Mutations in a minibinder for a dienelactone hydrolase family protein

The surface this binder covers is a stretch of beta sheet with its neighbouring helices and loops, on a dienelactone hydrolase family protein from Bradyrhizobium. The binder, 63 residues long, lays its first strand beside a target strand and rests its helix on the sheet. Every structure and binding outcome here comes from computer prediction, not from measurement.

Target sequence: MRGYLAFEATDAARRPGVLVFHEGPGLGEFAMTRARRLAELGYVALAADMYGDRRQGRNLQEIAKLVGDLRNEPETLRQRGHAALATLPQVDAGRLAAIGFCFGGSVVLELARDGADLKAAVSFHGVLTTRMPAVSGKVKASVLVLTGADDPLAPPDQVAAFENEMRAAEVTGRSSATATRCTVSPIRPPTAR

Starting binder: MRRPPSVFFVVPYESEEEAEEITEEFLSLIMGIPSSRPIFESDRVEFYYDPEENEVRARRRRR

Folding the sequences together gives this model.
């Protein structure tokens, strides 16, 4: 698994690492720009190539095939995501994160479900459904799902199912309305007195 | 100091700039890297660590 590596040249101690998983067309300028931004913020960032050989979908049919081949083989998708995690160079292995966009958001959520050793997992517009829901106690990452306004990939019933899956998998906390539907924290026992 | 337990959040956003700001703030808190550059302030969400509860939490940013 290869990709586009971005980091600021410094002799500082090992830094936290962030993987960036690309959109359906493949590893391109959007994901690489995100990796460069993260590098400016002090991370070692790798925009991973989920398709291999920098392959690109040049039209909707090619994109659908590239995405569908992995989505229809979810264990292979997870294996490739884990392999990308293992390729991050010169990082503090205790401080890894992954972010992903559309298809890449789905990859990030699959890694979190599969117990990848991530501190944080961020999905932008990722598909929330899965053939392999998280198992109780397996999710290590704190998970942030960003949904766009009127996002057809995140209908309300699929958001609710995702939230129920996370709670059943004992991921602490819950979504509650802010302007943003953020949950504040896990439900605490009442402090009686 | 203990690592806080993992949590999840579902956050809608209206622009790519807002989503990027929310993500950078979330990563900075979780990953322990202070931002060395000014970033665009989100009007919607603030993430923070609650040391008394040992939890990462989110709240709506007040106006």
């Amino acid at each position: 698994m290869r990709g586009y590596l971005a980091f600021e040249a410094t002799d500082a101690a090992r830094r936290p690492g962030v993987l960036v998983f690309h959109e359906g067309p493949g590893l391109g300028e959007f994901a690489m720009t995100r990796a460069r931004r993260l590098a400016e913020l002090g991370y070692v960032a790798l925009a991973a190539d989920m398709y291999g050989d920098r392959r690109q979908g040049r039209n909707l049919q090619e994109i659908a095939k590239l995405v569908g081949d992995l989505r229809n083989e979810p264990e292979t998708l997870r294996q490739r995501g884990h392999a990308a995690l293992a390729t991050l160079p010169q990082v503090d292995a205790g401080r890894l994160a992954a972010i992903g966009f559309c298809f890449g958001g789905s990859v990030v959520l699959e890694l979190a479900r599969d117990g990848a050793d991530l501190k944080a997992a961020v999905s932008f517009h990722g598909v929330l459904t899965t053939r392999m829901p998280a198992v109780s106690g397996k999710v290590k990452a704190s998970v942030l799902v960003l949904t766009g306004a009127d996002d057809p990939l995140a209908p309300p019933d699929q958001v609710a199912a995702f939230e129920n899956e996370m709670r059943a998998a004992e991921v602490t906390g819950r979504s509650s309305a802010t302007a943003t539907r953020c949950t504040v924290s896990p439900i605490r026992p009442p402090t009686a007195r | 100091m203990r690592r806080p337990p993992s949590v999840f959040f579902v956050v809608p956003y209206e622009s790519e700039e807002e989503a990027e700001e929310i993500t950078e703030e979330f990563l900075s808190l979780i990953m322990g890297i202070p931002s060395s550059r000014p970033i665009f302030e989100s009007d919607r969400v603030e993430f923070y660590y609650d040391p008394e509860e040992n939890e990462v939490r989110a709240r709506r940013r007040r106006r």

Each design is made from the best one so far, called the working design, and compared with it. Mutations are always in the binder, and the residues they touch belong to the target.

What do T23M and E41R do to the starting binder? T23, in the helix, rests on V122 and F124, while the loop residue E41 has no lasting contact.

Prediction: The design ranks higher and becomes the working design. M23 keeps both partners and also reaches I99, whereas R41 stays off the target. A longer nonpolar side chain probably fills this hydrophobic patch better, though the two mutations are not tested apart.

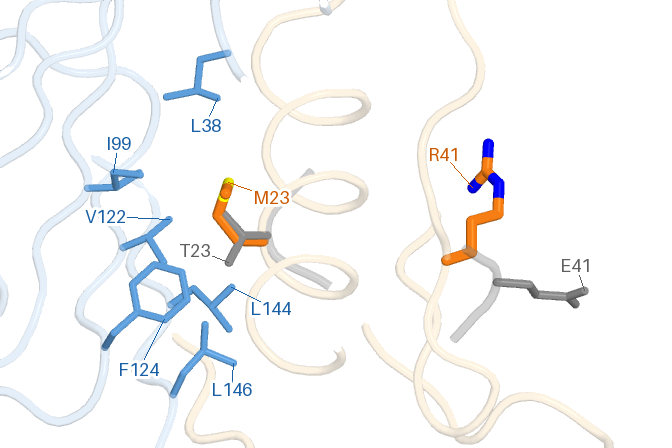
T23M and E41R, with old side chains in gray, new ones in orange, and target residues including I99, V122 and F124 in blue. These views use one predicted model apiece and draw its polar contacts as dashes; the description keeps to bonds found in a majority of the models.

What follows from F8K? F8, in the first strand, lies against E163, M166, R167 and V171.

Prediction: Predicted affinity falls sharply. The binder shifts, K8 makes only a backbone hydrogen bond with R174, and the strand loses its pairing with V143. The ring seems to anchor the strand in a way that a flexible, charged lysine cannot.

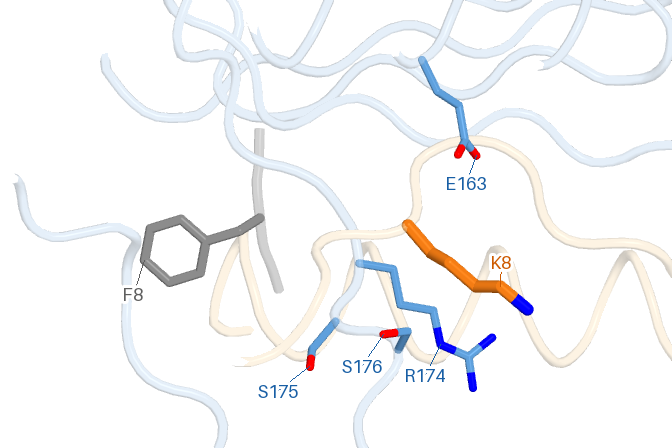
F8K near target E163, R174, S175 and S176, with the old binder laid onto the new pose.

How do F8D and A19V fare together? F8 has the same partners as before, and A19, in the helix, touches F124.

Prediction: This design ranks far lower, with no reliable placement on the target. Losing the ring may be enough to explain it, given F8K, and aspartate would bring a negative charge near E163. The share due to valine is unknown.

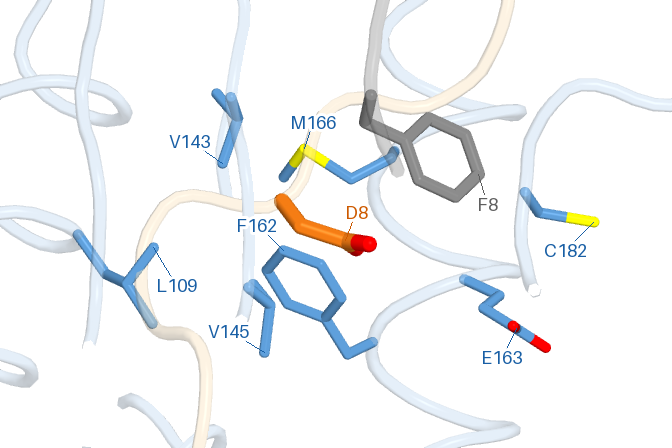
F8D among target V143, V145, F162, E163 and M166, with the variant laid onto the earlier design's pose.

What about S6E with E20Q? The loop residue S6 hydrogen-bonds to the backbone of V139, and E20, in the helix, forms a salt bridge with R34.

Prediction: The rank is about the same, and the working design stays. E6 touches V171 and makes a backbone bond with T172, while Q20 hydrogen-bonds to R34. Each position trades one interaction for another, which may explain the even result.

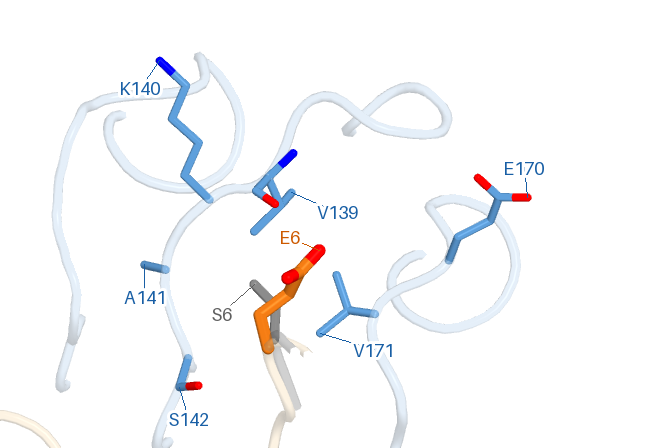
S6E beside target V139, K140 and V171.

What happens with A19I and L27G? A19 meets F124, and L27, further along the helix, lightly brushes a mostly nonpolar group including V18, L38, Y43 and I99.

Prediction: The design ranks much worse, and no dependable pose emerges. Isoleucine may crowd F124, while glycine removes a nonpolar side chain and tends to destabilize helices. Either could be responsible.

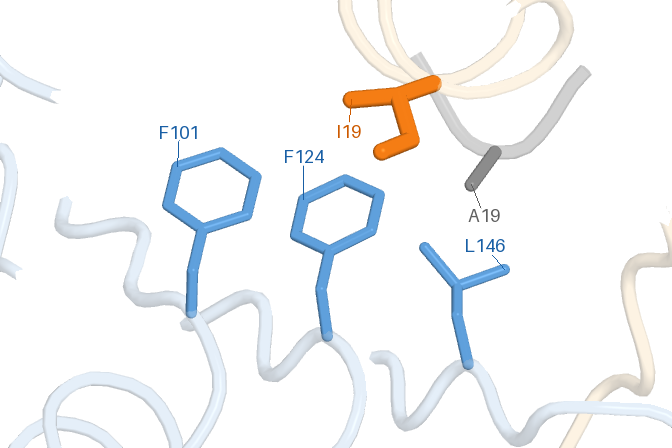
A19I near target F101, F124 and L146.

How does E24D compare? E24, in the helix, forms a salt bridge with the target's R37 and leans on L41.

Prediction: Predicted affinity holds steady, and the mutation is not kept. D24 preserves the salt bridge but loses L41, so side-chain length appears to matter little here.

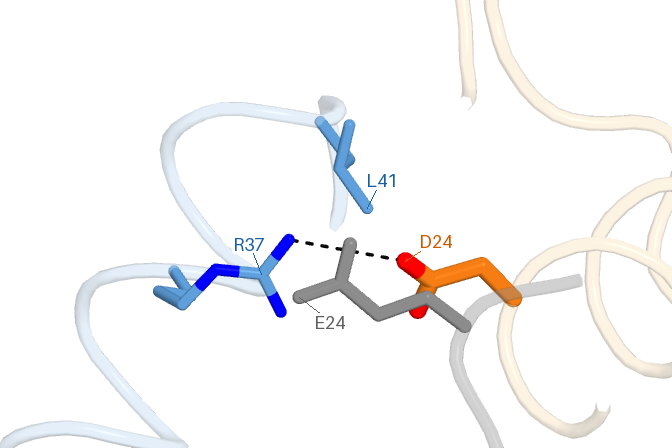
E24D with target R37 and L41.

What comes of S35A and R60L? The loop residue S35 grazes L41, and R60, in the third strand, has no regular partner.

Prediction: The design ranks about level, leaving the working design in place. A35 makes no lasting contact, and L60 reaches A179. Both sites seem peripheral, where a small nonpolar contact adds little.

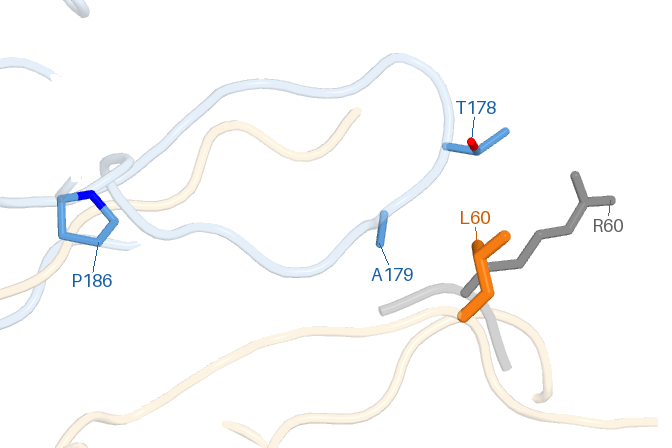
R60L near target T178, A179 and P186.

How does the binder respond to Y13H and I30N? Y13, just past the first strand, lies on L146, T147 and G148, with backbone bonds to T147 and A149. I30, in the helix, touches K119 and A120 and bonds to K119 through its backbone.

Prediction: It ranks lower. The pose shifts, although H13 keeps the tyrosine's contacts and adds hydrogen bonds to H125 and T147. N30 retains only A120. Losing the nonpolar cover over K119 is a plausible cause, but the pair leaves this open.

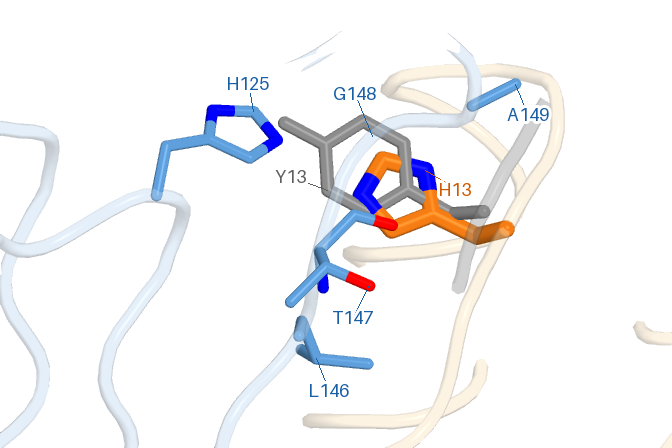
Y13H beside target H125, L146, T147, G148 and A149.

What is the effect of S6Y with M23Y? S6 bonds to the V139 backbone, and M23 sits on I99, V122 and F124.

Prediction: Predicted affinity falls. Y6 lies against V139, K140 and V171. Y23 keeps I99 and V122 but trades F124 for F101 and L146, and the binder's E20 loses its packing against R34. A rigid ring with a hydroxyl may fit this patch less well than pliable methionine, though Y6 could also contribute.

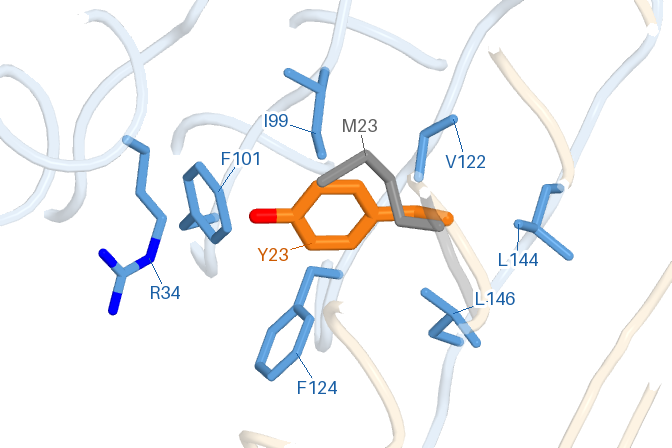
M23Y among target I99, F101, V122, F124 and L146.

What does I22M do? I22, in the helix, rests against L146.

Prediction: The rank is essentially unchanged, so isoleucine stays. M22 touches the same leucine, while the binder's V11 loses its contact with it. Either nonpolar side chain seems adequate.

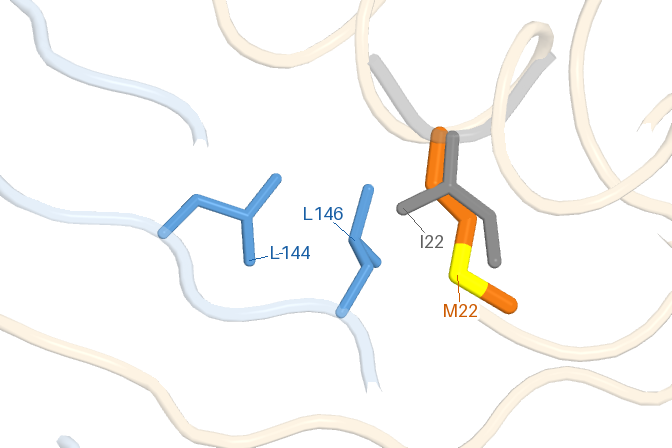
I22M next to target L144 and L146.

Where does L27R lead? L27 makes only glancing contact with V18, L38, Y43, A97, I99, A120 and V122.

Prediction: The design ranks worse. R27 reaches L38 and hydrogen-bonds to Y43, but the binder's E20 and E24 lose their packing against R34 and L41. Placing a charge in such nonpolar surroundings probably costs more than the hydrogen bond returns.

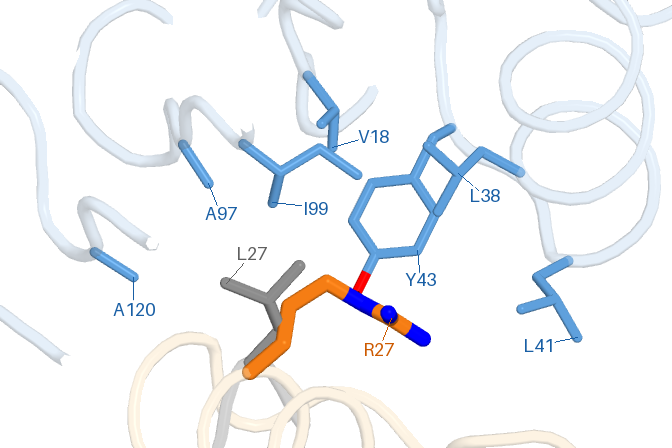
L27R among target V18, L38, Y43, A97 and I99.

How do P5Q and V7S perform? The loop residue P5 skims S142. V7, in the first strand, uses its backbone to bond with S142 and V143.

Prediction: Predicted affinity rises, and both mutations enter the working design. Q5 still only skims S142, while S7 keeps the V143 pairing and bonds to S142 through its hydroxyl. The binder's R3 also gains a bond to the K140 backbone. A small polar residue may suit this spot, or removing proline may free the chain to settle.

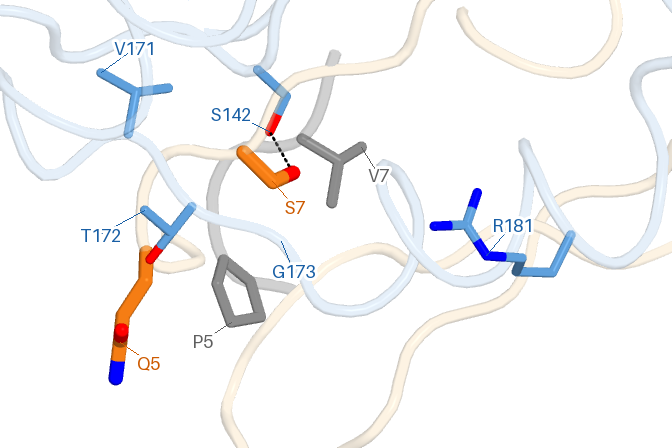
V7S and P5Q near target S142, V171, T172 and G173.

What results from Y13V and G32Y? Y13 covers L146, T147 and G148, and G32, in the loop after the helix, makes a backbone bond to Y43.

Prediction: This pair ranks lower. V13 has backbone bonds to T147 and A149 but none of the ring's packing. Y32 lies against P16 and Y43, contacts that the binder's P34 now loses. Both the smaller residue at 13 and a rearranged loop could be costly.

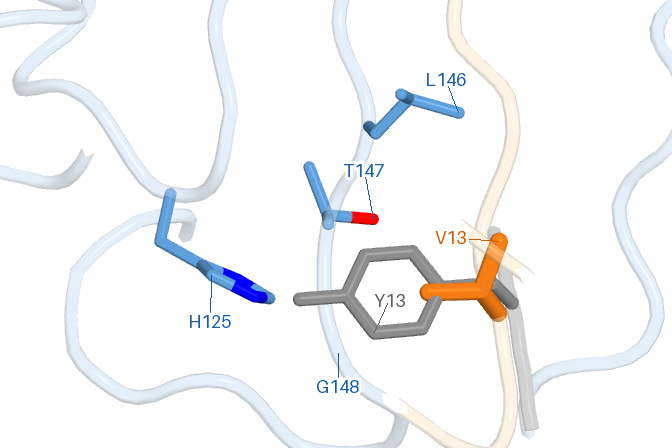
Y13V beside target H125, L146, T147 and G148.

What about P38V with E55W? The loop residue P38 is at the fringe of the target's R37 and L41, and E55, in the third strand, only just reaches T172 and R174.

Prediction: The design ranks worse. W55 rests on R174 and V38 stays marginal, but the pose moves, and the binder's G32 loses Y43 while P34 loses P16 and G42. The proline may help shape that loop, or the bulky tryptophan may displace the binder.

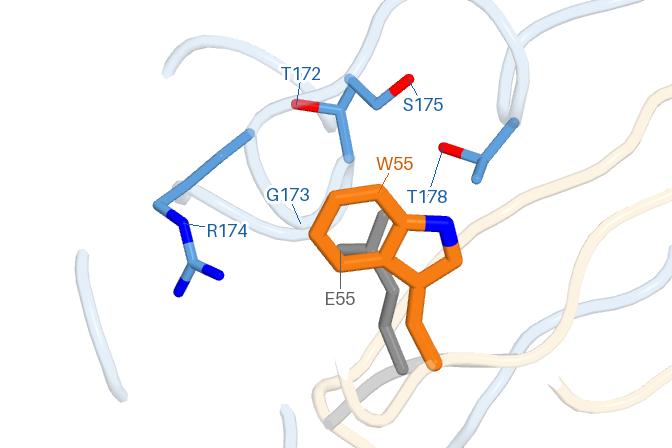
E55W near target T172, G173, R174 and S175.

What does F9N change? F9, in the first strand, pairs with V143 and V145 through its backbone, with no steady side-chain contact.

Prediction: The design ranks better and takes over as the working design. N9 keeps that pairing, and new backbone bonds join the binder's S7 to A141 and its F8 and V10 to R174. Removing the bulky ring may let the strand settle between target strands on both sides.

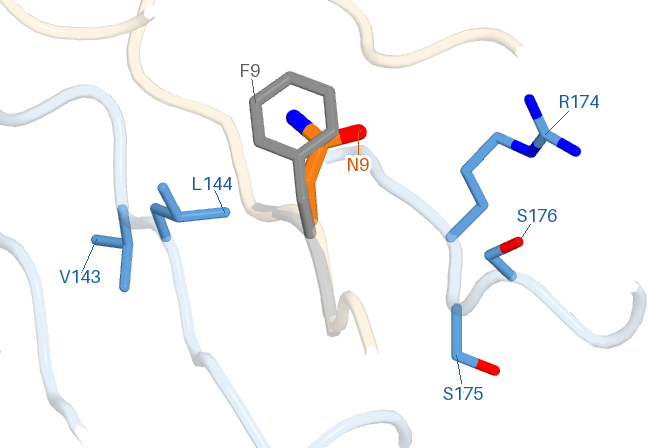
F9N with target V143, L144, R174, S175 and S176.

How do V10T and P38E turn out? V10, in the first strand, nestles against V145, F162 and S175, with backbone bonds to R174 and S176. P38 remains at the edge of the target's R37 and L41.

Prediction: Predicted affinity falls steeply. The pose shifts, and T10 hydrogen-bonds to E163 while losing the pairing with R174 and S176. E38 has no lasting partner. A hydroxyl in this nonpolar site may pull the strand out of place, although proline 38 is also missing, as in the lower-ranked design with P38V.

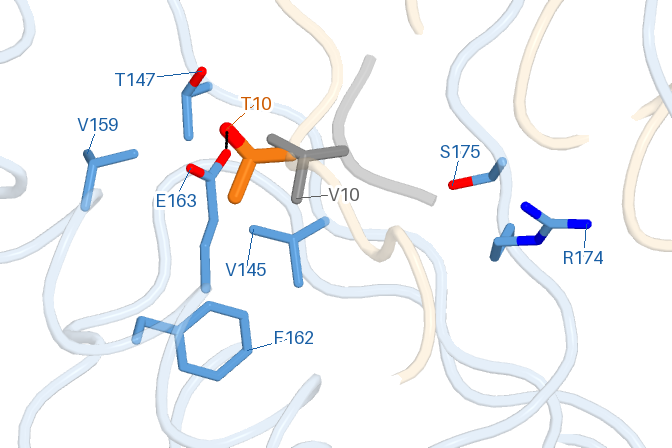
V10T among target V145, T147, V159, F162 and E163.

What does F47Y do? F47, in the second strand, sits against L144.

Prediction: It ranks far lower. Y47 leaves L144 and only grazes V184, the binder shifts, and its R3 loses a salt bridge with D117. Since the only addition is a hydroxyl, the site probably has no room or no partner for a polar group.

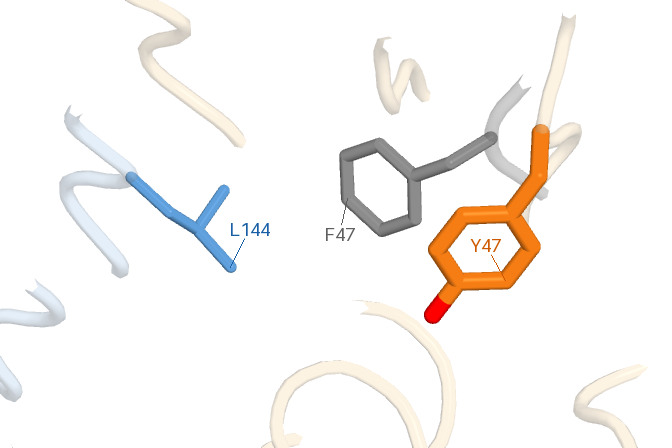
F47Y beside target L144.

What follows from Q5I and R41K? Q5 lightly touches S142 and T172, and the binder's R41 has no stable contact.

Prediction: The design ranks lower. I5 merely brushes S142, and K41 stays off the target. The binder's R3 loses D117 and L118, and its S7 loses A141. The mutated residues' own contacts do not explain this, so the effect may be indirect.

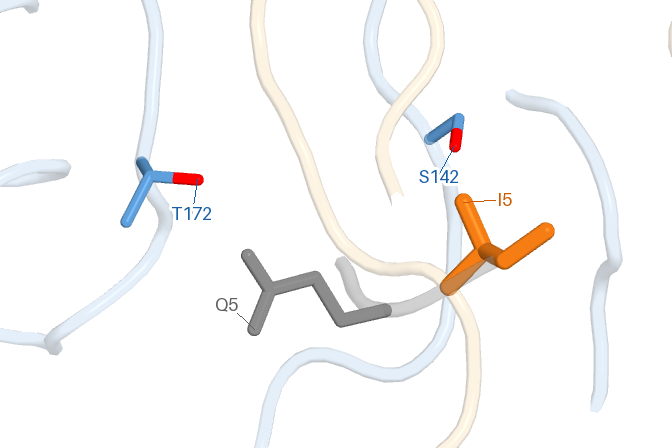
Q5I near target S142 and T172.

The best design overall carries P5Q, V7S, F9N, T23M and E41R. It ranks far higher than the start, and its interface is predicted with confidence.

Final binder: MRRPQSSFNVVPYESEEEAEEIMEEFLSLIMGIPSSRPIFRSDRVEFYYDPEENEVRARRRRR

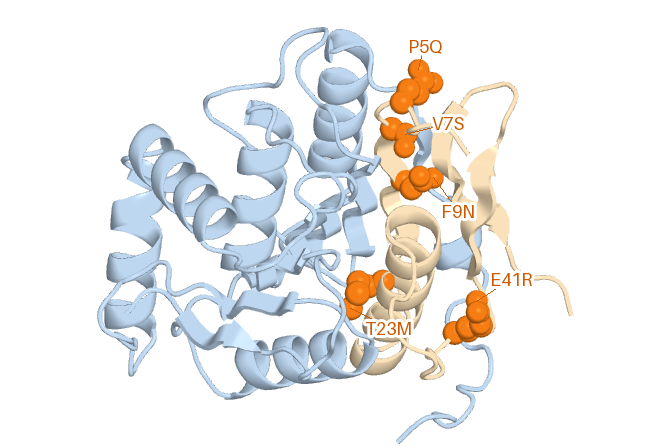
The whole final complex, with the target pale blue, the binder pale orange, and side chains that differ from the start as orange spheres.

For this target, the predictions favor a binder strand, positions 7 to 11, that pairs with A141 to T147 on one side and T172 to S176 on the other. They favor phenylalanine at 8 against M166 and its neighbours, and asparagine over phenylalanine at 9. Evidence from paired mutations also points to serine at 7, valine at 10 and tyrosine at 13.

Over the sheet, they favor nonpolar side chains: methionine at 23 on I99, V122 and F124, isoleucine or methionine at 22, leucine at 27, and phenylalanine at 47 on L144. Alanine at 19, isoleucine at 30 and proline at 38 look worth keeping, though none is tested alone. Either acidic residue at 24 serves the target's R37.

The clearest things to avoid are a charge at 8 or 27 and a hydroxyl on the ring at 47. Added hydrogen bonds or bulky rings tend not to help when they come with a shifted pose or lost strand pairing.